Designing a nanobody against a bacterial HIT family protein

The surface this nanobody covers is made mostly of loops, with a few helical residues and a tryptophan on a strand. It belongs to a bacterial HIT family protein and mixes charged side chains, nonpolar patches and exposed backbone. All structures and binding outcomes here are computed, and nothing has been measured.

The target sequence is: MKTFGNFDPRSIVAEDDLFTLIWDKYPVSPGHLLIVVKRPVARFQELTDNERSRLMHWMAWSTDHLYSTLQPKPDGINFGLNDGEAAGQTVGQLHFHMIPRYRGDAPDPRGGVRFVLPERARYW

The starting nanobody is: QVQLVESGGGLVQAGDSLRLSCAASGRTFSNVDSGWFRQALGKEREFVAVIDWEDGSTYYTDSVKGRFTISRDNAKNTVYLQMNSLKPEDTAVYYCARGQPIFDLEDVNELQFFYWGQGTQVTVSS

Residues are numbered sequentially along each chain, without an antibody numbering scheme. At the start, binder N31 in CDR1 and D52 and E54 in CDR2 gather around target R10. CDR3 stretches from there across target W23, P27 and P30 to Q71. Each round makes replacements in the current lead, initially this starting design, and is judged against it.

Round 1 makes Q100P/F103I in CDR3, and predicted binding seems far weaker than for the current lead. Binder Q100 originally rests against target W23 and P27 and hydrogen bonds to the D24 backbone, while binder F103 touches target D8 and R10. The variant cannot be placed reliably. Proline cannot make glutamine's hydrogen bond and constrains the loop, a plausible cause, though F103I may contribute.

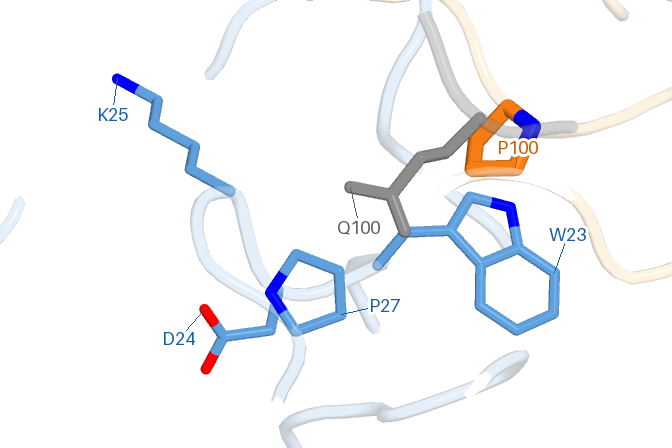
Q100P near target W23, D24, K25 and P27, with the old side chain gray, the new one orange and target residues blue. Only one of the repeated predictions is pictured each time, with dashes for its possible hydrogen bonds; a bond that most other predictions lack is treated as absent in the text.

Round 2 makes W53Y in CDR2, and modelled binding resembles that of the current lead. The tryptophan has no consistent contact, whereas tyrosine lies against target R10. Meanwhile, binder N31, F114 and W116 lose packing against target R10, G31 and P72, respectively, which may offset the gain. The starting design stays.

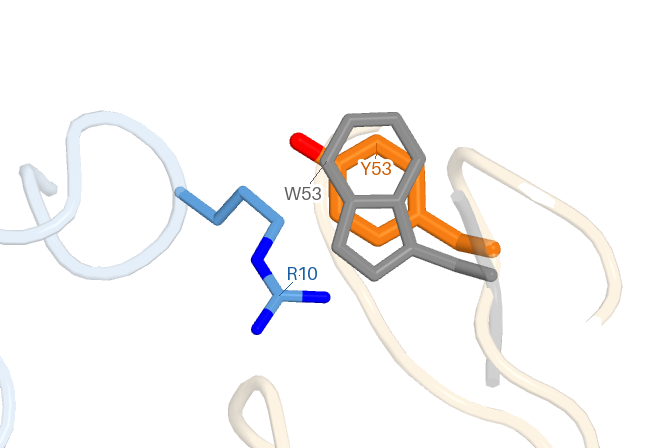
W53Y beside target R10.

Round 3 makes F29D/N31R in CDR1, and predicted binding remains comparable. Binder F29 touches target H65, but the aspartate finds no regular partner. Arginine at binder position 31 trades asparagine's packing and backbone hydrogen bond at target R10 for a hydrogen bond to the P9 backbone. Neither original side chain appears essential, and the pair is not kept.

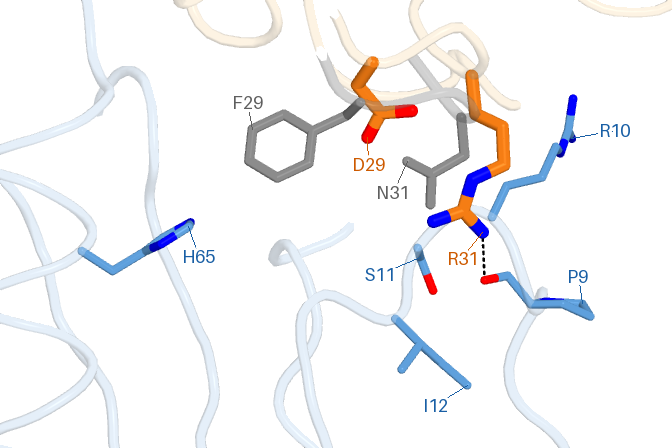
F29D/N31R with target P9, R10, S11, I12 and H65.

Round 4 makes N31D/F103L, in CDR1 and CDR3, and modelling suggests that the binder retains its affinity. Binder D31 loses its hold on target R10, despite their opposite charges. Binder L103 still touches target D8 but no longer R10. Elsewhere, binder L111 and Y115 gain packing while F114 and W116 lose contacts. Position 103 evidently need not be aromatic, but the lead is unchanged.

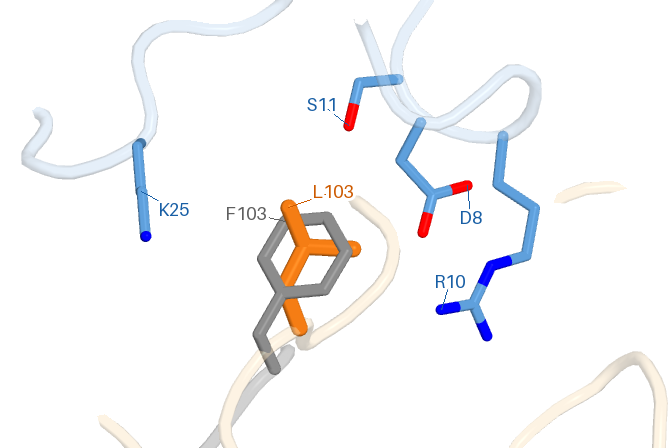
F103L with target D8, R10, S11 and K25.

Round 5 makes F113L in CDR3, and the variant is predicted to bind worse. Binder F113 only grazes target P30, yet with leucine no dependable complex emerges. So little contact does not explain the loss. The phenylalanine may instead support the shape of CDR3.

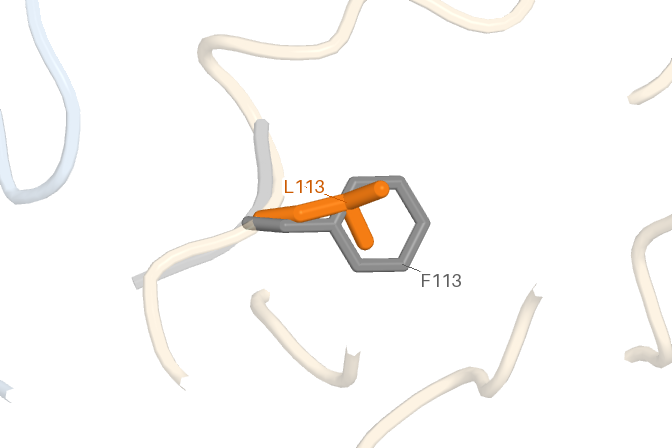
F113L, with no target residue close enough to draw.

Round 6 makes F113W, and its modelled binding underperforms the current lead. Tryptophan preserves the aromatic character of the side chain near target P30, but the binding pose is again uncertain. Since both smaller and larger side chains fare worse, phenylalanine's particular shape may be what matters.

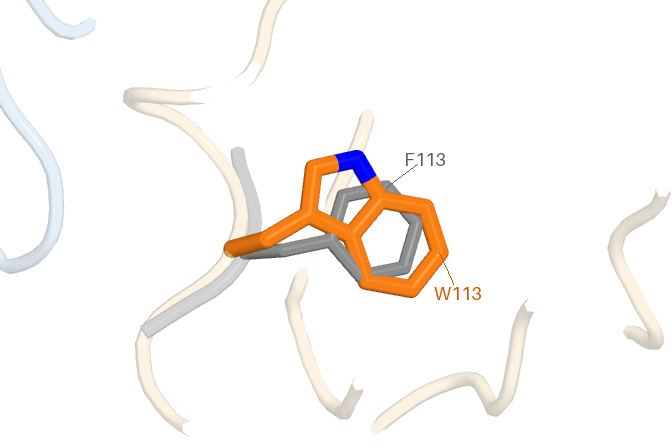
F113W laid onto the earlier design's pose, with no target residue close enough to draw.

Round 7 makes S34M/Q100R, in CDR1 and CDR3, and predicted binding strength seems much lower. Binder S34 has no lasting target contact, and the variant has no trustworthy pose. Arginine may fit poorly where binder Q100 meets target W23 and the D24 backbone, with the positive K25 nearby. Both replacements of Q100 accompany large losses, although neither is tested alone.

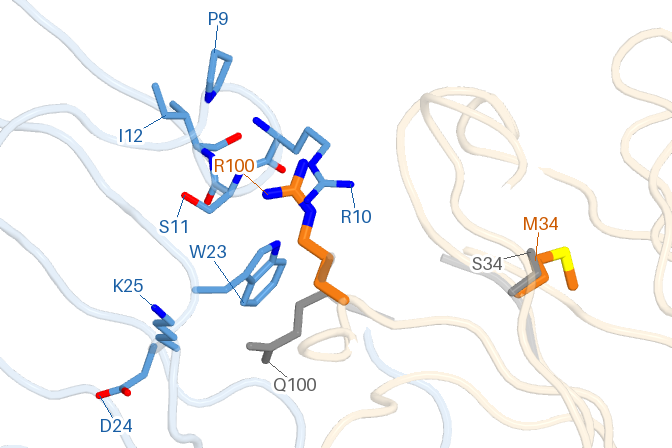
S34M/Q100R laid onto the earlier design's pose, with target P9, R10, S11, I12, W23, D24 and K25.

Round 8 makes V32A/V108P, in CDR1 and CDR3, and computed binding trails the current lead by a wide margin. Neither valine is in steady contact with the target, yet the variant has no well-defined placement. The contacts offer no explanation, though lost internal packing or a proline-distorted loop could be responsible.

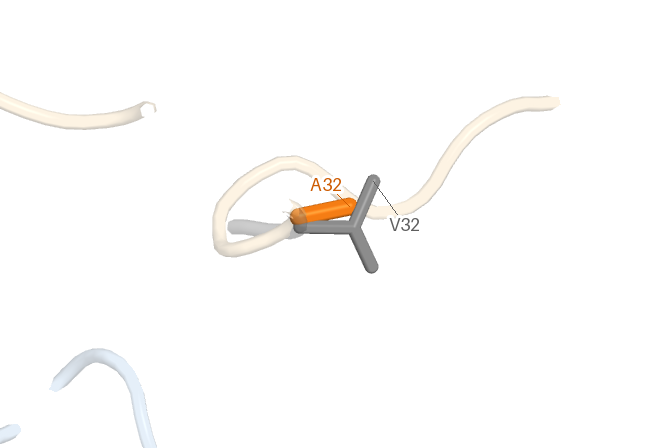
V32A laid onto the earlier design's pose, with no target residue close enough to draw.

Round 9 makes I102V/F113N in CDR3, and predicted binding deteriorates sharply. Binder I102 merely brushes target R10, as F113 does target P30, and the variant's contacts cannot be assigned with confidence. The result fits the earlier sensitivity of position 113, but I102V could share the blame.

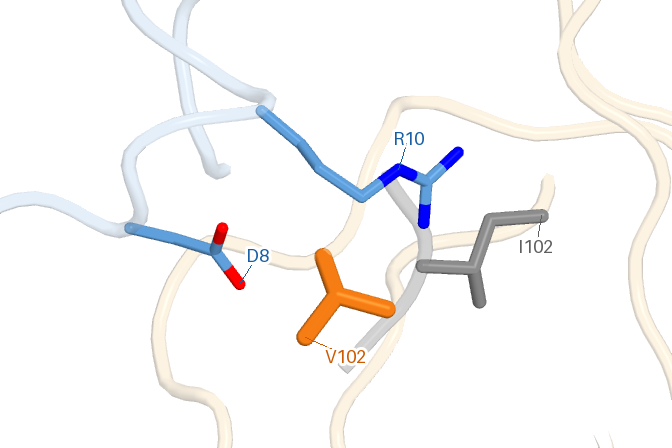
I102V near target D8 and R10.

Round 10 makes W53Y/F103E, in CDR2 and CDR3, and modelling suggests that the binder gains affinity. Binder Y53 again rests on target R10. Glutamate at binder position 103 exchanges phenylalanine's packing against target D8 and R10 for a salt bridge with target K25. Binder N31, L111 and F114 lose some packing. Because W53Y alone makes little difference, F103E probably supplies the gain by pairing a negative charge with the lysine. This variant becomes the current lead.

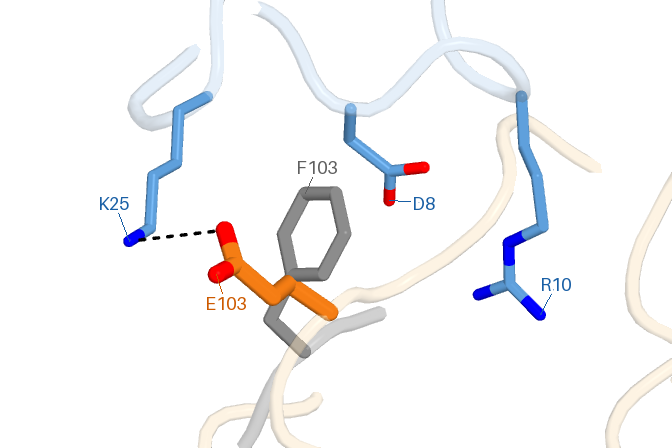
F103E with target D8, R10 and K25.

Round 11 makes I102V/L111I in CDR3, and the variant is expected to bind less well. Valine, like isoleucine, hardly reaches target R10. Binder I111 keeps leucine's contacts with target P27 and V28 and adds S29 and P30. Binder N31 and F114 also gain contacts, F29 shifts from target T69 to V13, and Q112 leaves target P27. These changes do not explain the decline, and wider contact need not mean better predicted binding.

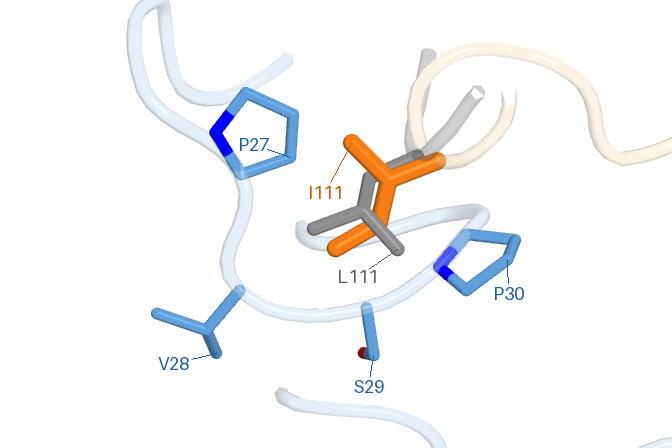
L111I with target P27, V28, S29 and P30.

Round 12 makes N31H/P101L, in CDR1 and CDR3, and its predicted binding falls well short of the current lead. In the lead, binder N31 only skims target R10, while P101 sits against it. The variant has no reliable pose. Position 31 has tolerated arginine and aspartate, so suspicion falls on losing the proline, whose rigid ring may hold CDR3 in place, though the pair cannot be separated.

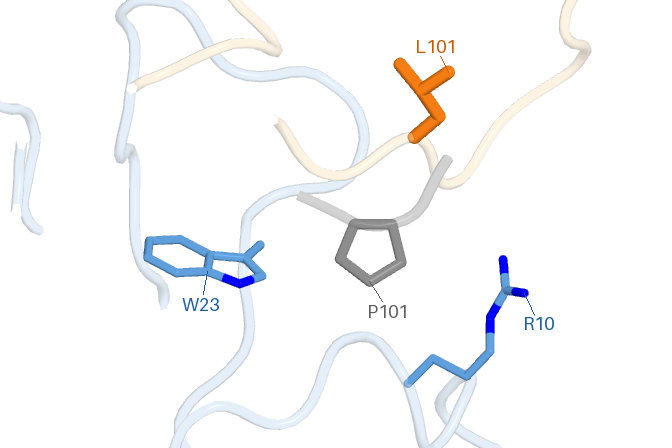
P101L laid onto the earlier design's pose, with target R10 and W23.

Round 13 makes E54S/Y115N, in CDR2 and CDR3, and predicted binding seems stronger than for the current lead. Serine replaces binder E54's salt bridge to target R10 with a hydrogen bond. Binder Y115 has only glancing contact with target T69, L70 and Q71, whereas asparagine hydrogen bonds to the Q71 backbone. Framework W116 of the binder also regains packing on target P72. Short polar side chains may suit both sites, but neither replacement can be credited alone. Both are carried forward.

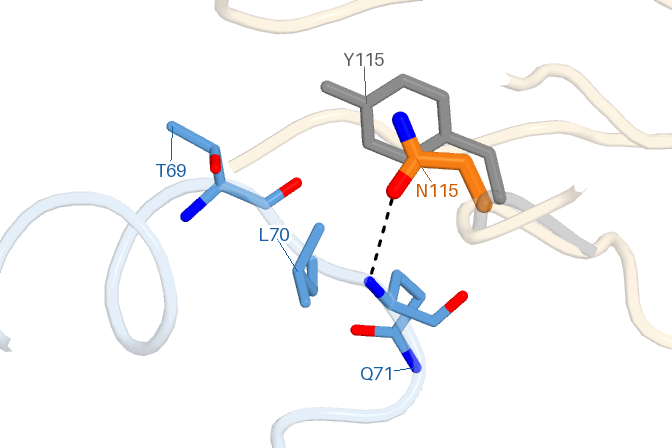
Y115N with target T69, L70 and Q71.

Round 14 makes S54D/N115Y, and modelled binding lags far behind the current lead. Binder D54 touches target R10 without serine's hydrogen bond and forms no salt bridge. The restored binder Y115 rests on target L70, giving up the bond to the Q71 backbone, and binder L111 loses target P27. This supports the value of the serine and asparagine pair, again without separating them.

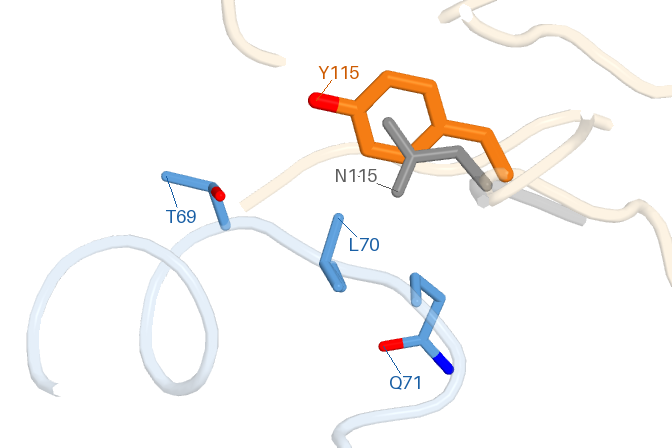
N115Y with target T69, L70 and Q71.

Round 15 makes Y53E in CDR2, and predicted binding improves. Binder Y53 lies against target R10, whereas glutamate scarcely reaches it. The new contacts arise in CDR1: binder N31 packs against target R10, the V32 backbone hydrogen bonds to it, and D33 forms a salt bridge with it. The benefit therefore appears indirect, perhaps because removing the ring lets the arginine settle into a more negative site. The replacement is kept.

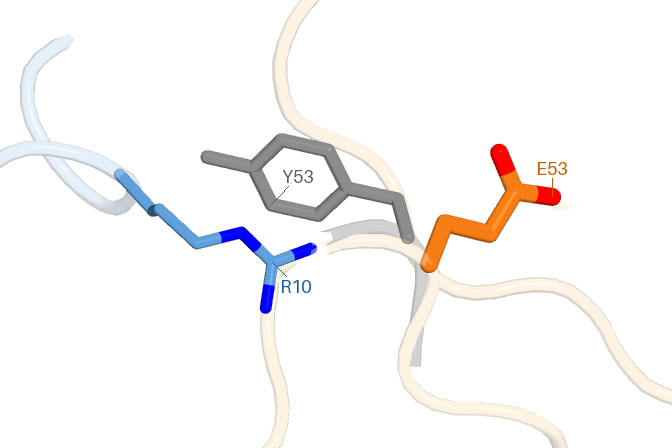
Y53E beside target R10.

The best design overall carries W53E/E54S/F103E/Y115N. It is predicted to bind far better than the start, with a confidently modelled interface.

Its sequence is: QVQLVESGGGLVQAGDSLRLSCAASGRTFSNVDSGWFRQALGKEREFVAVIDESDGSTYYTDSVKGRFTISRDNAKNTVYLQMNSLKPEDTAVYYCARGQPIEDLEDVNELQFFNWGQGTQVTVSS

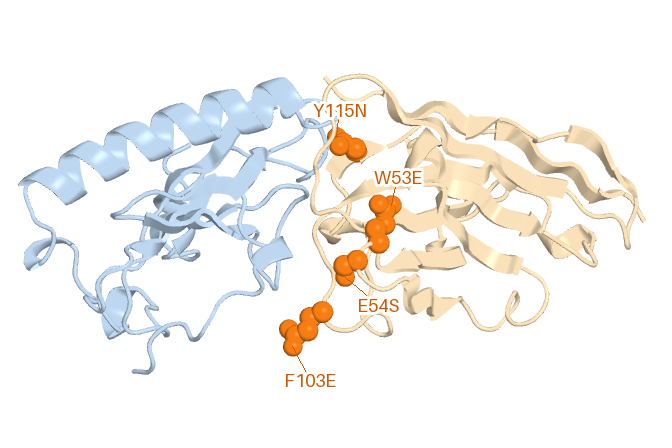
The whole final complex, with the target pale blue, the binder pale orange and side chains that differ from the start as orange spheres.

The predictions favor a polar, acidic site around target R10, with salt bridges from binder D33 and D52, a hydrogen bond from S54, packing from P101 and glutamate nearby at 53. For target K25, they favor glutamate at binder position 103. Binder Q100 supplies a hydrogen bond to the target D24 backbone, while nonpolar L111 and F114 cover the patch formed by target W23, P27, V28, P30 and L70. The target Q71 backbone takes hydrogen bonds from binder N115 and from the backbones of F114 and W116.

The predictions argue against replacing binder F113, despite its slight contact, and against the S54D/N115Y pair. Changes to binder Q100, P101, I102, L111, V32, S34 and V108 also call for caution, though that evidence comes from paired replacements. An added acid does not guarantee a salt bridge, and a residue that hardly touches the target is not necessarily free to change.